# Replacements in a minibinder against a bacterial peptidase C39 domain-containing protein

The target is a bacterial peptidase C39 domain-containing protein.

Target sequence: MLEPVVQEEATGCGIASVANILGKTYSEMKAVANAMGIHAPDKSLWSDTQYVRRMLSSAGVKTSADETPFESWEALPNLALLSIKHHQEEGKDYWHWVVFKRVGGQPFVLDSASYLPSNIRQDFDAMQPKWFIEVENA

Starting binder sequence: GELTLEEFEELDKEIFEKYRAEAKEIIRRGGSQEEIDELDRREKREMRRAYDKLSDEVKRELNQ

Predicted starting complex, target first:
């Protein structure tokens, strides 16, 4: 049921998160991303929210127009991109992309970080999301 | 010097594996989330330095 993607590049969490949503492997999603000029090592993307929307849109998957401030785990939509591990360096915001998904009413976070013992997380108190992007599919 | 795309891909893989191994060790010894977060930031800085060594021509090819 849940088959989480593990990122295969150091800064590949955005690509991996989209792969989780679209049901692709990391390498399949990387190939799609690179064909559109989206590369994980491109540092201009590390403070940008639009490239994940571009990848989803290319597959016909709609997202909310803006980032919505996180208020509670209970208020999240059934499928969302979340930002965690927020930090600033030299006035720029950076974060780690993860996917929030409810399956049978149960909440899960798909976290692609390659060092995790499990890429399916339910340790909600250990994660402090700042905002989310609702992922809508008809 | 400048890096070719192939040299960059090899360096990218080396950086990725180095930090993955270090992160797993921190987890194994019961290290803190702050240690992991700082390691992630260091990895990103190292990747930035590697990317900056690419020639402008290679960077344009990556952004096609």
């Amino acid at each position: 049921m849940l088959e989480p993607v593990v990122q295969e590049e150091a800064t590949g969490c955005g690509i991996a998160s989209v792969a989780n949503i679209l049901g692709k492997t990391y390498s399949e999603m990387k190939a799609v991303a690179n064909a559109m000029g989206i590369h994980a090592p491109d540092k201009s993307l590390w403070s940008d929210t639009q490239y994940v929307r571009r990848m989803l849109s290319s597959a016909g998957v709609k997202t909310s127009a803006d980032e919505t401030p996180f208020e509670s785990w209970e208020a999240l939509p059934n499928l969302a991109l979340l930002s965690i591990k927020h930090h600033q360096e030299e006035g720029k915001d950076y974060w780690h992309w993860v996917v929030f998904k409810r399956v049978g009413g149960q909440p899960f976070v798909l976290d692609s970080a390659s060092y995790l013992p499990s890429n399916i997380r339910q340790d909600f108190d250990a994660m402090q999301p700042k905002w989310f992007i609702e992922v809508e599919n008809a | 010097g400048e890096l070719t795309l192939e040299e960059f891909e090899e360096l990218d893989k080396e950086i990725f594996e180095k930090y993955r191994a270090e992160a797993k060790e921190i987890i194994r010894r019961g290290g803190s989330q702050e240690e992991i977060d700082e390691l992630d930031r260091r990895e990103k800085r190292e990747m930035r330095r590697a990317y900056d060594k690419l020639s402008d021509e290679v960077k344009r090819e990556l952004n096609q």

All structures here are models, so every effect on binding is a prediction rather than a measurement.

## I to D at position 36

This replacement in binder helix 2 gives a large predicted loss of affinity. I36 packs against target Y115, whereas the mutant has no reliable binding pose. A short, charged side chain probably cannot supply the nonpolar surface that the aromatic ring favors.

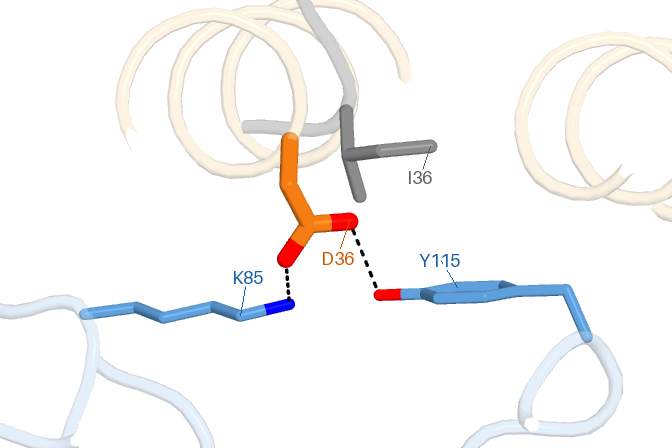
I to D at position 36 near target K85 and Y115, with the old side chain gray, the new one orange and target residues blue. These views use one predicted model apiece and draw its polar contacts as dashes; the text counts only contacts that most of the models share.

## D to Y at position 12, R to N at position 45, L to T at position 62

Predicted affinity falls sharply with these replacements, one in each helix. In the parent sequence, D12 lies near the like-charged target E9, R45 forms a salt bridge with target E89, and L62 rests on target H39 and hydrogen-bonds to it through the backbone. The mutant cannot be placed confidently, so any relief of repulsion at position 12 appears to be outweighed.

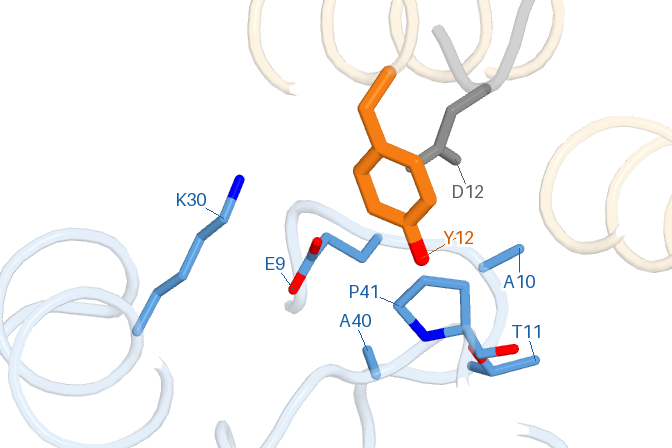
D to Y at position 12, with target E9, A10, T11 and P41.

## I to T at position 27, D to E at position 37, E to K at position 43

The combination produces a large predicted loss. Binder I27, in helix 1, contacts target Y115, while in helix 2 D37 grazes target K85 and E43 lies against target A10. The mutant's pose is uncertain. Reduced hydrophobic surface at 27 or charge reversal at 43 could be responsible, but the effects cannot be separated.

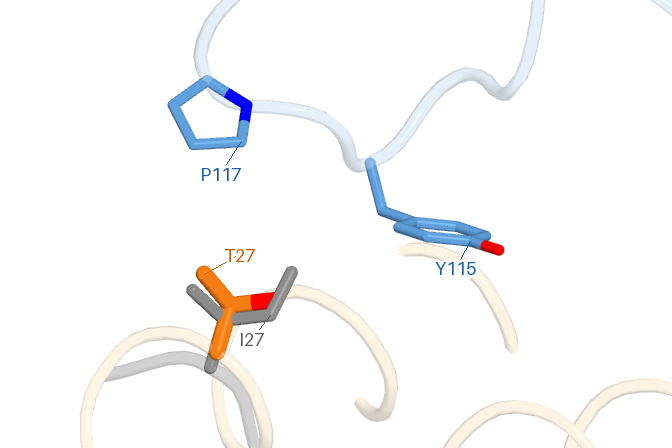
I to T at position 27, overlaid on the parent's pose, with target Y115 and P117.

## M to L at position 47

Predicted affinity rises with this helix 2 replacement. M47 reaches target A10, P41 and W46, whereas L47 keeps only W46. The shorter reach does not explain the gain, though a less flexible side chain may settle against the indole at lower cost. This mutant becomes the parent sequence.

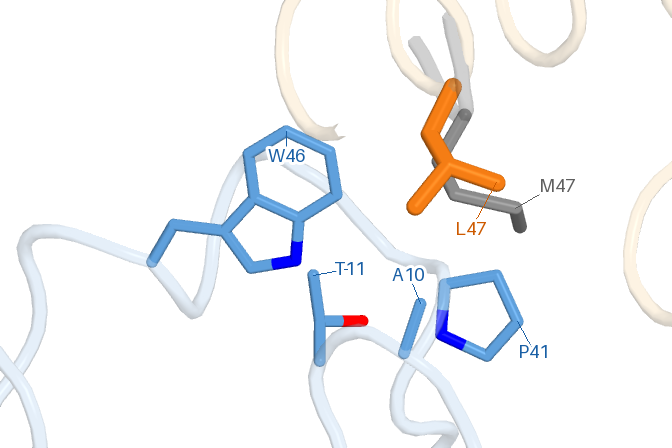
M to L at position 47, with target A10, T11, P41 and W46.

## F to R at position 16, I to V at position 36, Q to S at position 64

This mutant shows a steep drop in predicted affinity, and no dependable pose. Binder F16, in helix 1, covers target E8, E9, A10 and S114. I36 contacts target Y115, and the terminal Q64 only brushes target M36 and G37. Losing the broad F16 ring is a plausible cause, although the smaller V36 may contribute.

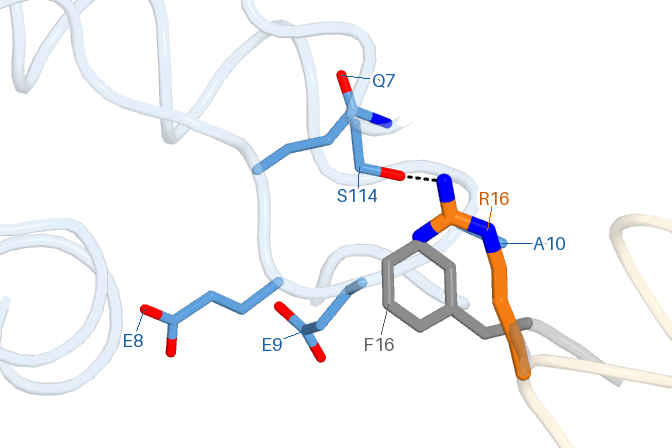
F to R at position 16, with target E8, E9, A10 and S114.

## F to H at position 16, E to Y at position 43, Y to Q at position 51

A large predicted loss follows, with the binding mode unresolved. H16 offers a smaller, more polar ring to the patch that F16 covers, and Y43 adds bulk beside target A10. Q51 removes a helix 2 ring that lies on target P41, D42 and K43. Any of the three could disturb packing.

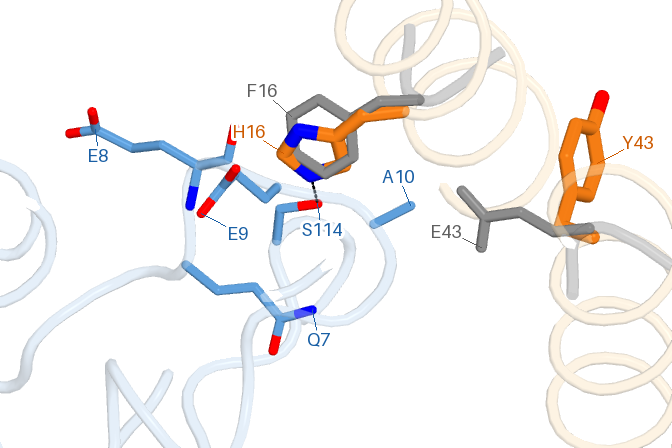
F to H at position 16 and E to Y at position 43, with target E8, E9, A10 and S114.

## K to I at position 24, D to M at position 40, L to A at position 62

Together these replacements greatly lower predicted affinity. In the parent sequence, K24 in helix 1 lies along target Y115, D40 in helix 2 now only just reaches target K85, and L62 contacts target H39. No convincing pose emerges. Removing the charge near K85 or trimming the side chain on H39 may matter, but neither is isolated.

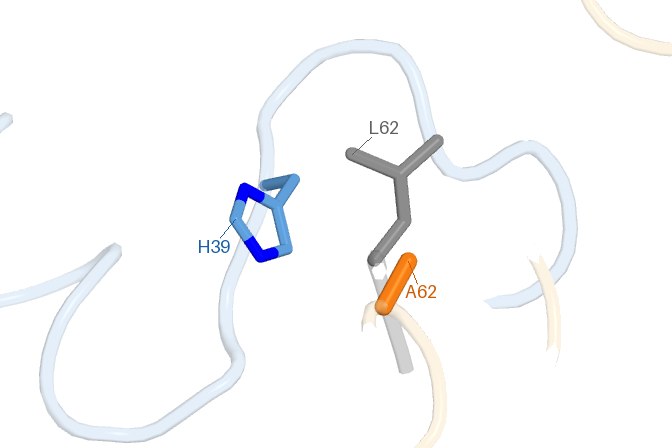
L to A at position 62, with target H39.

## R to N at position 45

On its own, this replacement causes a large predicted loss. Binder R45 packs against target E89 and forms a salt bridge with it, while the mutant has no settled pose. The short, neutral N45 presumably lacks both the reach and the charge for this pairing.

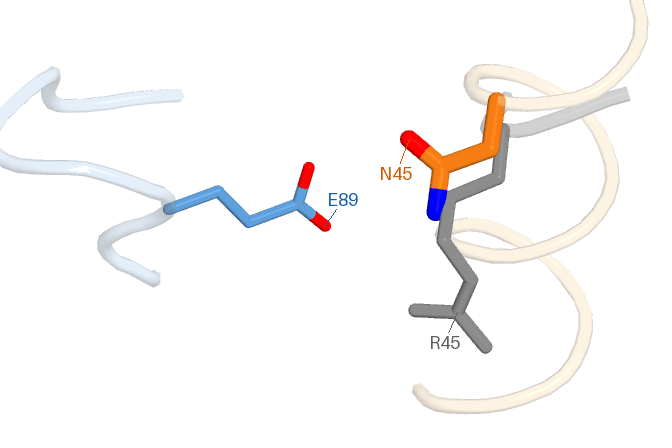
R to N at position 45, with target E89.

## R to K at position 20, D to E at position 40, N to K at position 63

Predicted affinity rises sharply. In helix 1, K20 keeps the contact that R20 makes with target S114. Where D40 scarcely reaches target K85, the longer E40 forms a salt bridge, and it also packs against and hydrogen-bonds to target Y115. In helix 3, K63 turns marginal contacts with target G37 and D42 into a salt bridge with D42.

Elsewhere, binder L47 gains target T11 and P41, and binder Y51 loses target K43. The new charge pairs are a likely source of the gain, though no single replacement can be credited. All three enter the parent sequence.

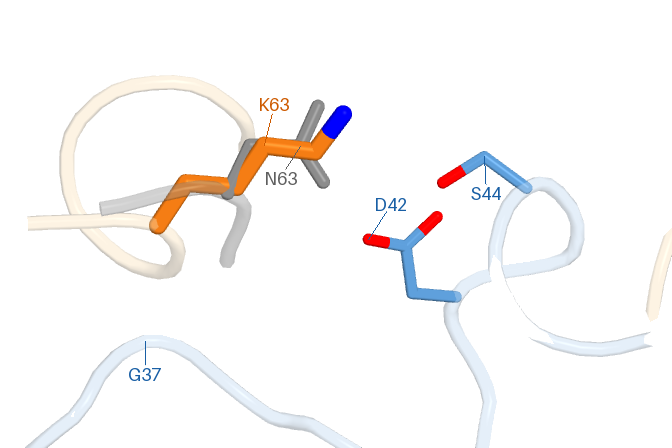
N to K at position 63, with target G37, D42 and S44.

## Q to L at position 64

Replacing the binder's last residue leads to a predicted loss. Q64 skims target A35 and G37, and L64 skims only G37, while binder Y51 regains target K43. These small shifts explain little, but the leucine may be left exposed to solvent.

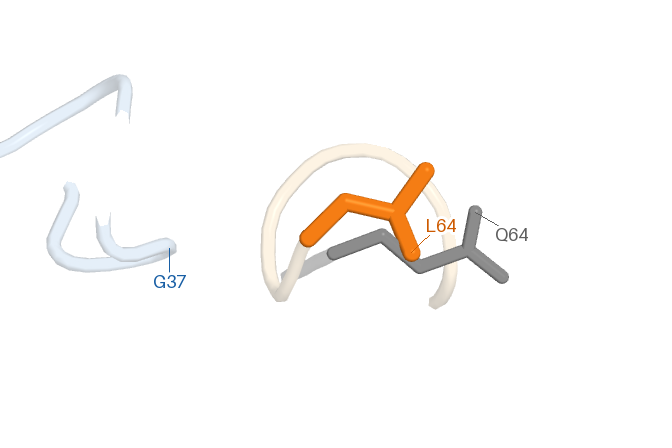
Q to L at position 64, with target G37.

## K to L at position 44

This helix 2 replacement yields a predicted gain. K44 contacts target W46, whereas L44 packs against both W46 and Y94, suggesting that an uncharged, hydrophobic side chain better suits this aromatic pair. Binder D12, Y51 and K63 add packing on target P41, K43 and D42, respectively. Binder E43 loses target A10, and L47 loses target T11 and P41. L44 is carried into the parent sequence.

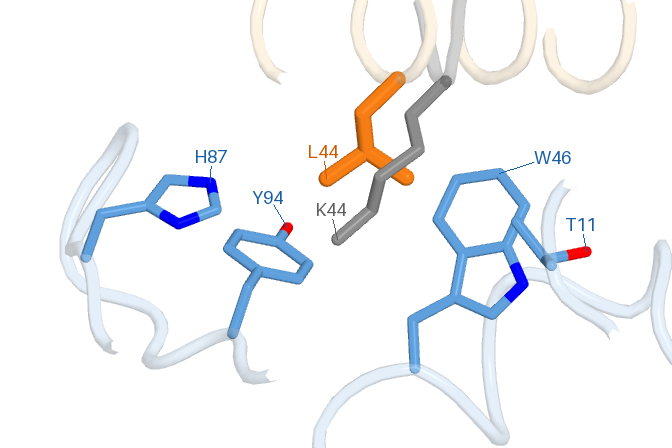
K to L at position 44, with target T11, W46, H87 and Y94.

## R to I at position 45

Predicted affinity falls steeply. I45 makes no stable target contact, so the salt bridge to target E89 disappears. Binder L44 also loses target Y94, and the binder's C-terminal end loosens at target H39 and D42. Added packing on target A10 and P41 apparently cannot make up for this.

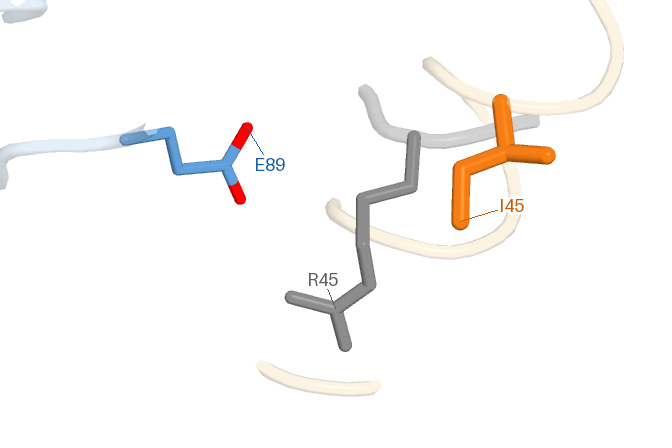
R to I at position 45, with target E89.

## F to W at position 16, K to N at position 24, L to A at position 44

The result is a large predicted loss, without a trustworthy pose. W16 may crowd the patch around target E9 and A10 that F16 occupies. N24 shortens a side chain lying on target Y115, and A44 removes most of the one contacting target W46 and Y94. Their separate contributions are unknown.

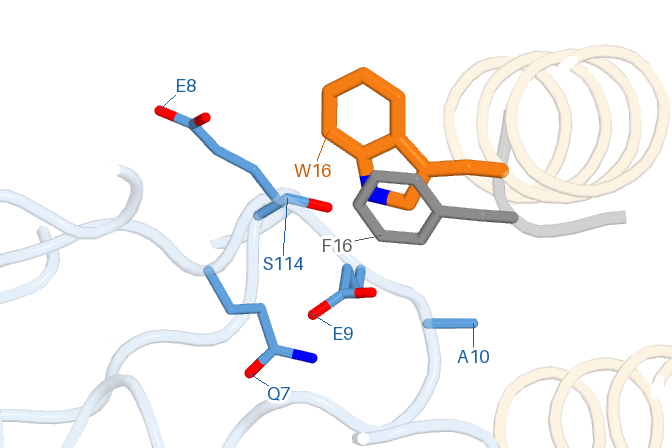
F to W at position 16, with target E8, E9, A10 and S114.

## A to V at position 23, K to F at position 24, L to Q at position 62

Predicted affinity is essentially unchanged. In helix 1, V23 and F24 contact target Y115 as their predecessors do. Q62 preserves the packing and backbone hydrogen bond at target H39 but loses target D42. Binder R48 and Y51 gain contacts around target P41, D42 and W46, while D12 and K20 lose theirs. The changes may offset one another, and the parent sequence is retained.

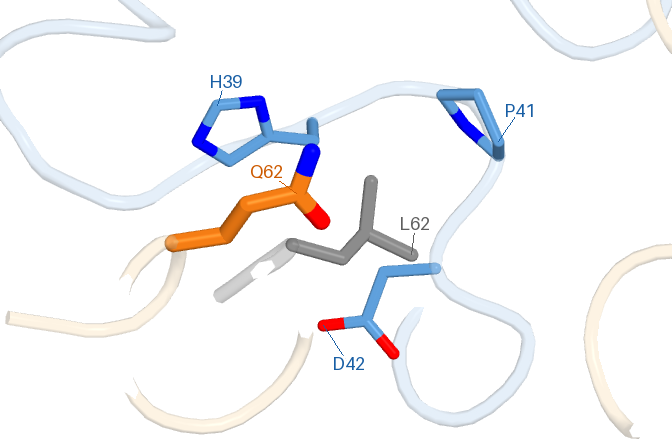
L to Q at position 62, with target H39, P41 and D42.

## R to G at position 45

Removing this side chain lowers predicted affinity. G45 has no lasting target contact, binder L44 loses target Y94, and binder Q64 loses its backbone hydrogen bond to target H39. Like N and I, G cannot form the salt bridge with target E89, the likely common cause. The contacts do not explain why this loss is smaller.

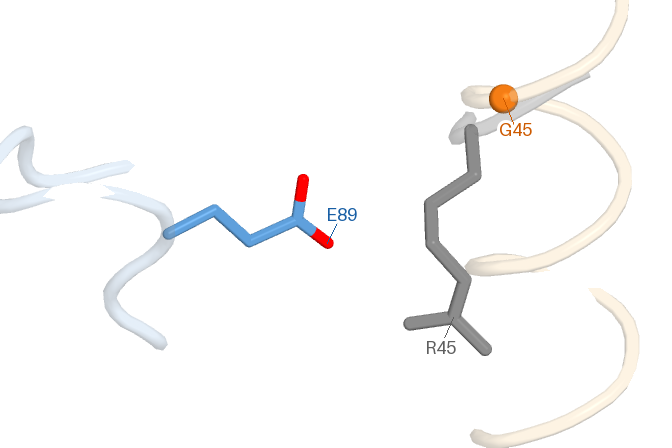
R to G at position 45, with target E89.

## F to M at position 8, L to W at position 47, Y to D at position 51

This mutant incurs a large predicted loss and cannot be positioned with confidence. M8 removes a helix 1 ring from target P41, and W47 adds bulk where L47 meets target A10 and W46. D51 puts a negative charge where Y51 contacts target D42 and K43. Lost packing, crowding and repulsion are all possible causes.

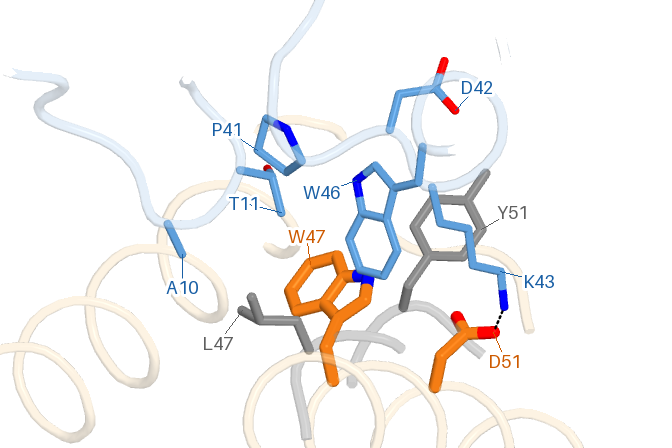
L to W at position 47 and Y to D at position 51, with target A10, P41, D42, K43 and W46.

## I to M at position 27

Predicted affinity holds steady. Binder I27 and M27 both pack against target Y115 and P117, so either hydrophobic shape seems adequate. The parent sequence keeps I27.

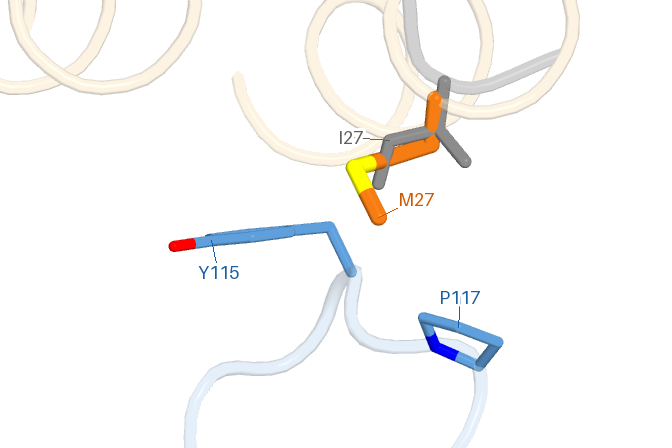
I to M at position 27, with target Y115 and P117.

## R to V at position 48

This helix 2 replacement brings no clear predicted gain or loss. R48 forms a salt bridge with target E89, whereas V48 packs against target K43 and W46. Binder L44 gains target H87, and L62 gains target P41. The added packing may balance the lost charge pair, particularly as R45 remains available to E89. The replacement is not adopted.

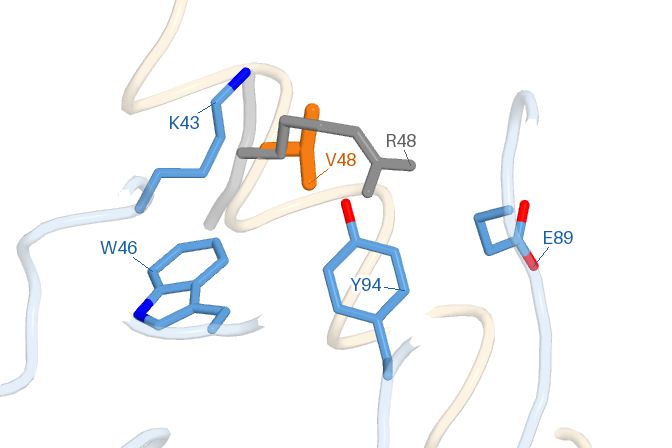
R to V at position 48, with target K43, W46, E89 and Y94.

## The final design

The best design carries R to K at position 20, D to E at position 40, K to L at position 44, M to L at position 47 and N to K at position 63. It shows a large predicted gain over the starting binder, with a confidently modeled interface.

Final binder sequence: GELTLEEFEELDKEIFEKYKAEAKEIIRRGGSQEEIDELERRELRELRRAYDKLSDEVKRELKQ

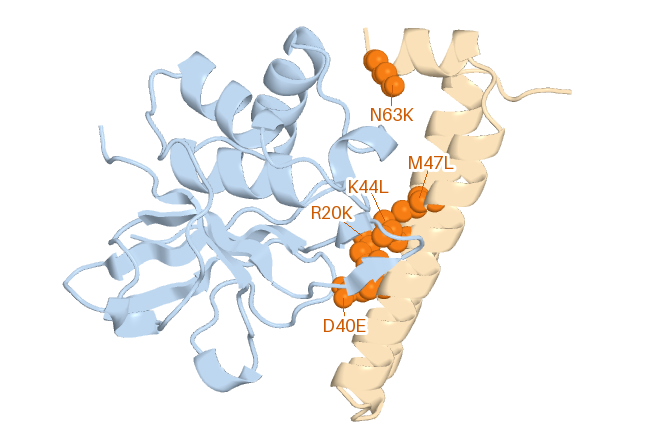
The final complex, with the target pale blue, the binder pale orange and side chains that differ from the start as orange spheres.

## What the predictions favor against this target

The predictions favor leucine at binder positions 44 and 47, against target W46 and its neighbors Y94 and A10. They also favor hydrophobic packing on target Y115, with isoleucine at 36 and isoleucine or methionine at 27.

Among charged residues, R45 opposite target E89 has the strongest support, whereas R48 is replaceable by valine. E40, which reaches target K85 and Y115, and K63, beside target D42, are favored as part of a set with K20.

Binder F16 on target E8, E9, A10 and S114, F8 on target P41, and Y51 on target D42 and K43 appear worth keeping aromatic as they are, although they are only ever replaced in combinations. At target H39, position 62 keeps its contacts as either leucine or glutamine.

The clearest things to avoid are aspartate at 36, loss of the long, positive side chain at 45, and leucine at the terminal position 64.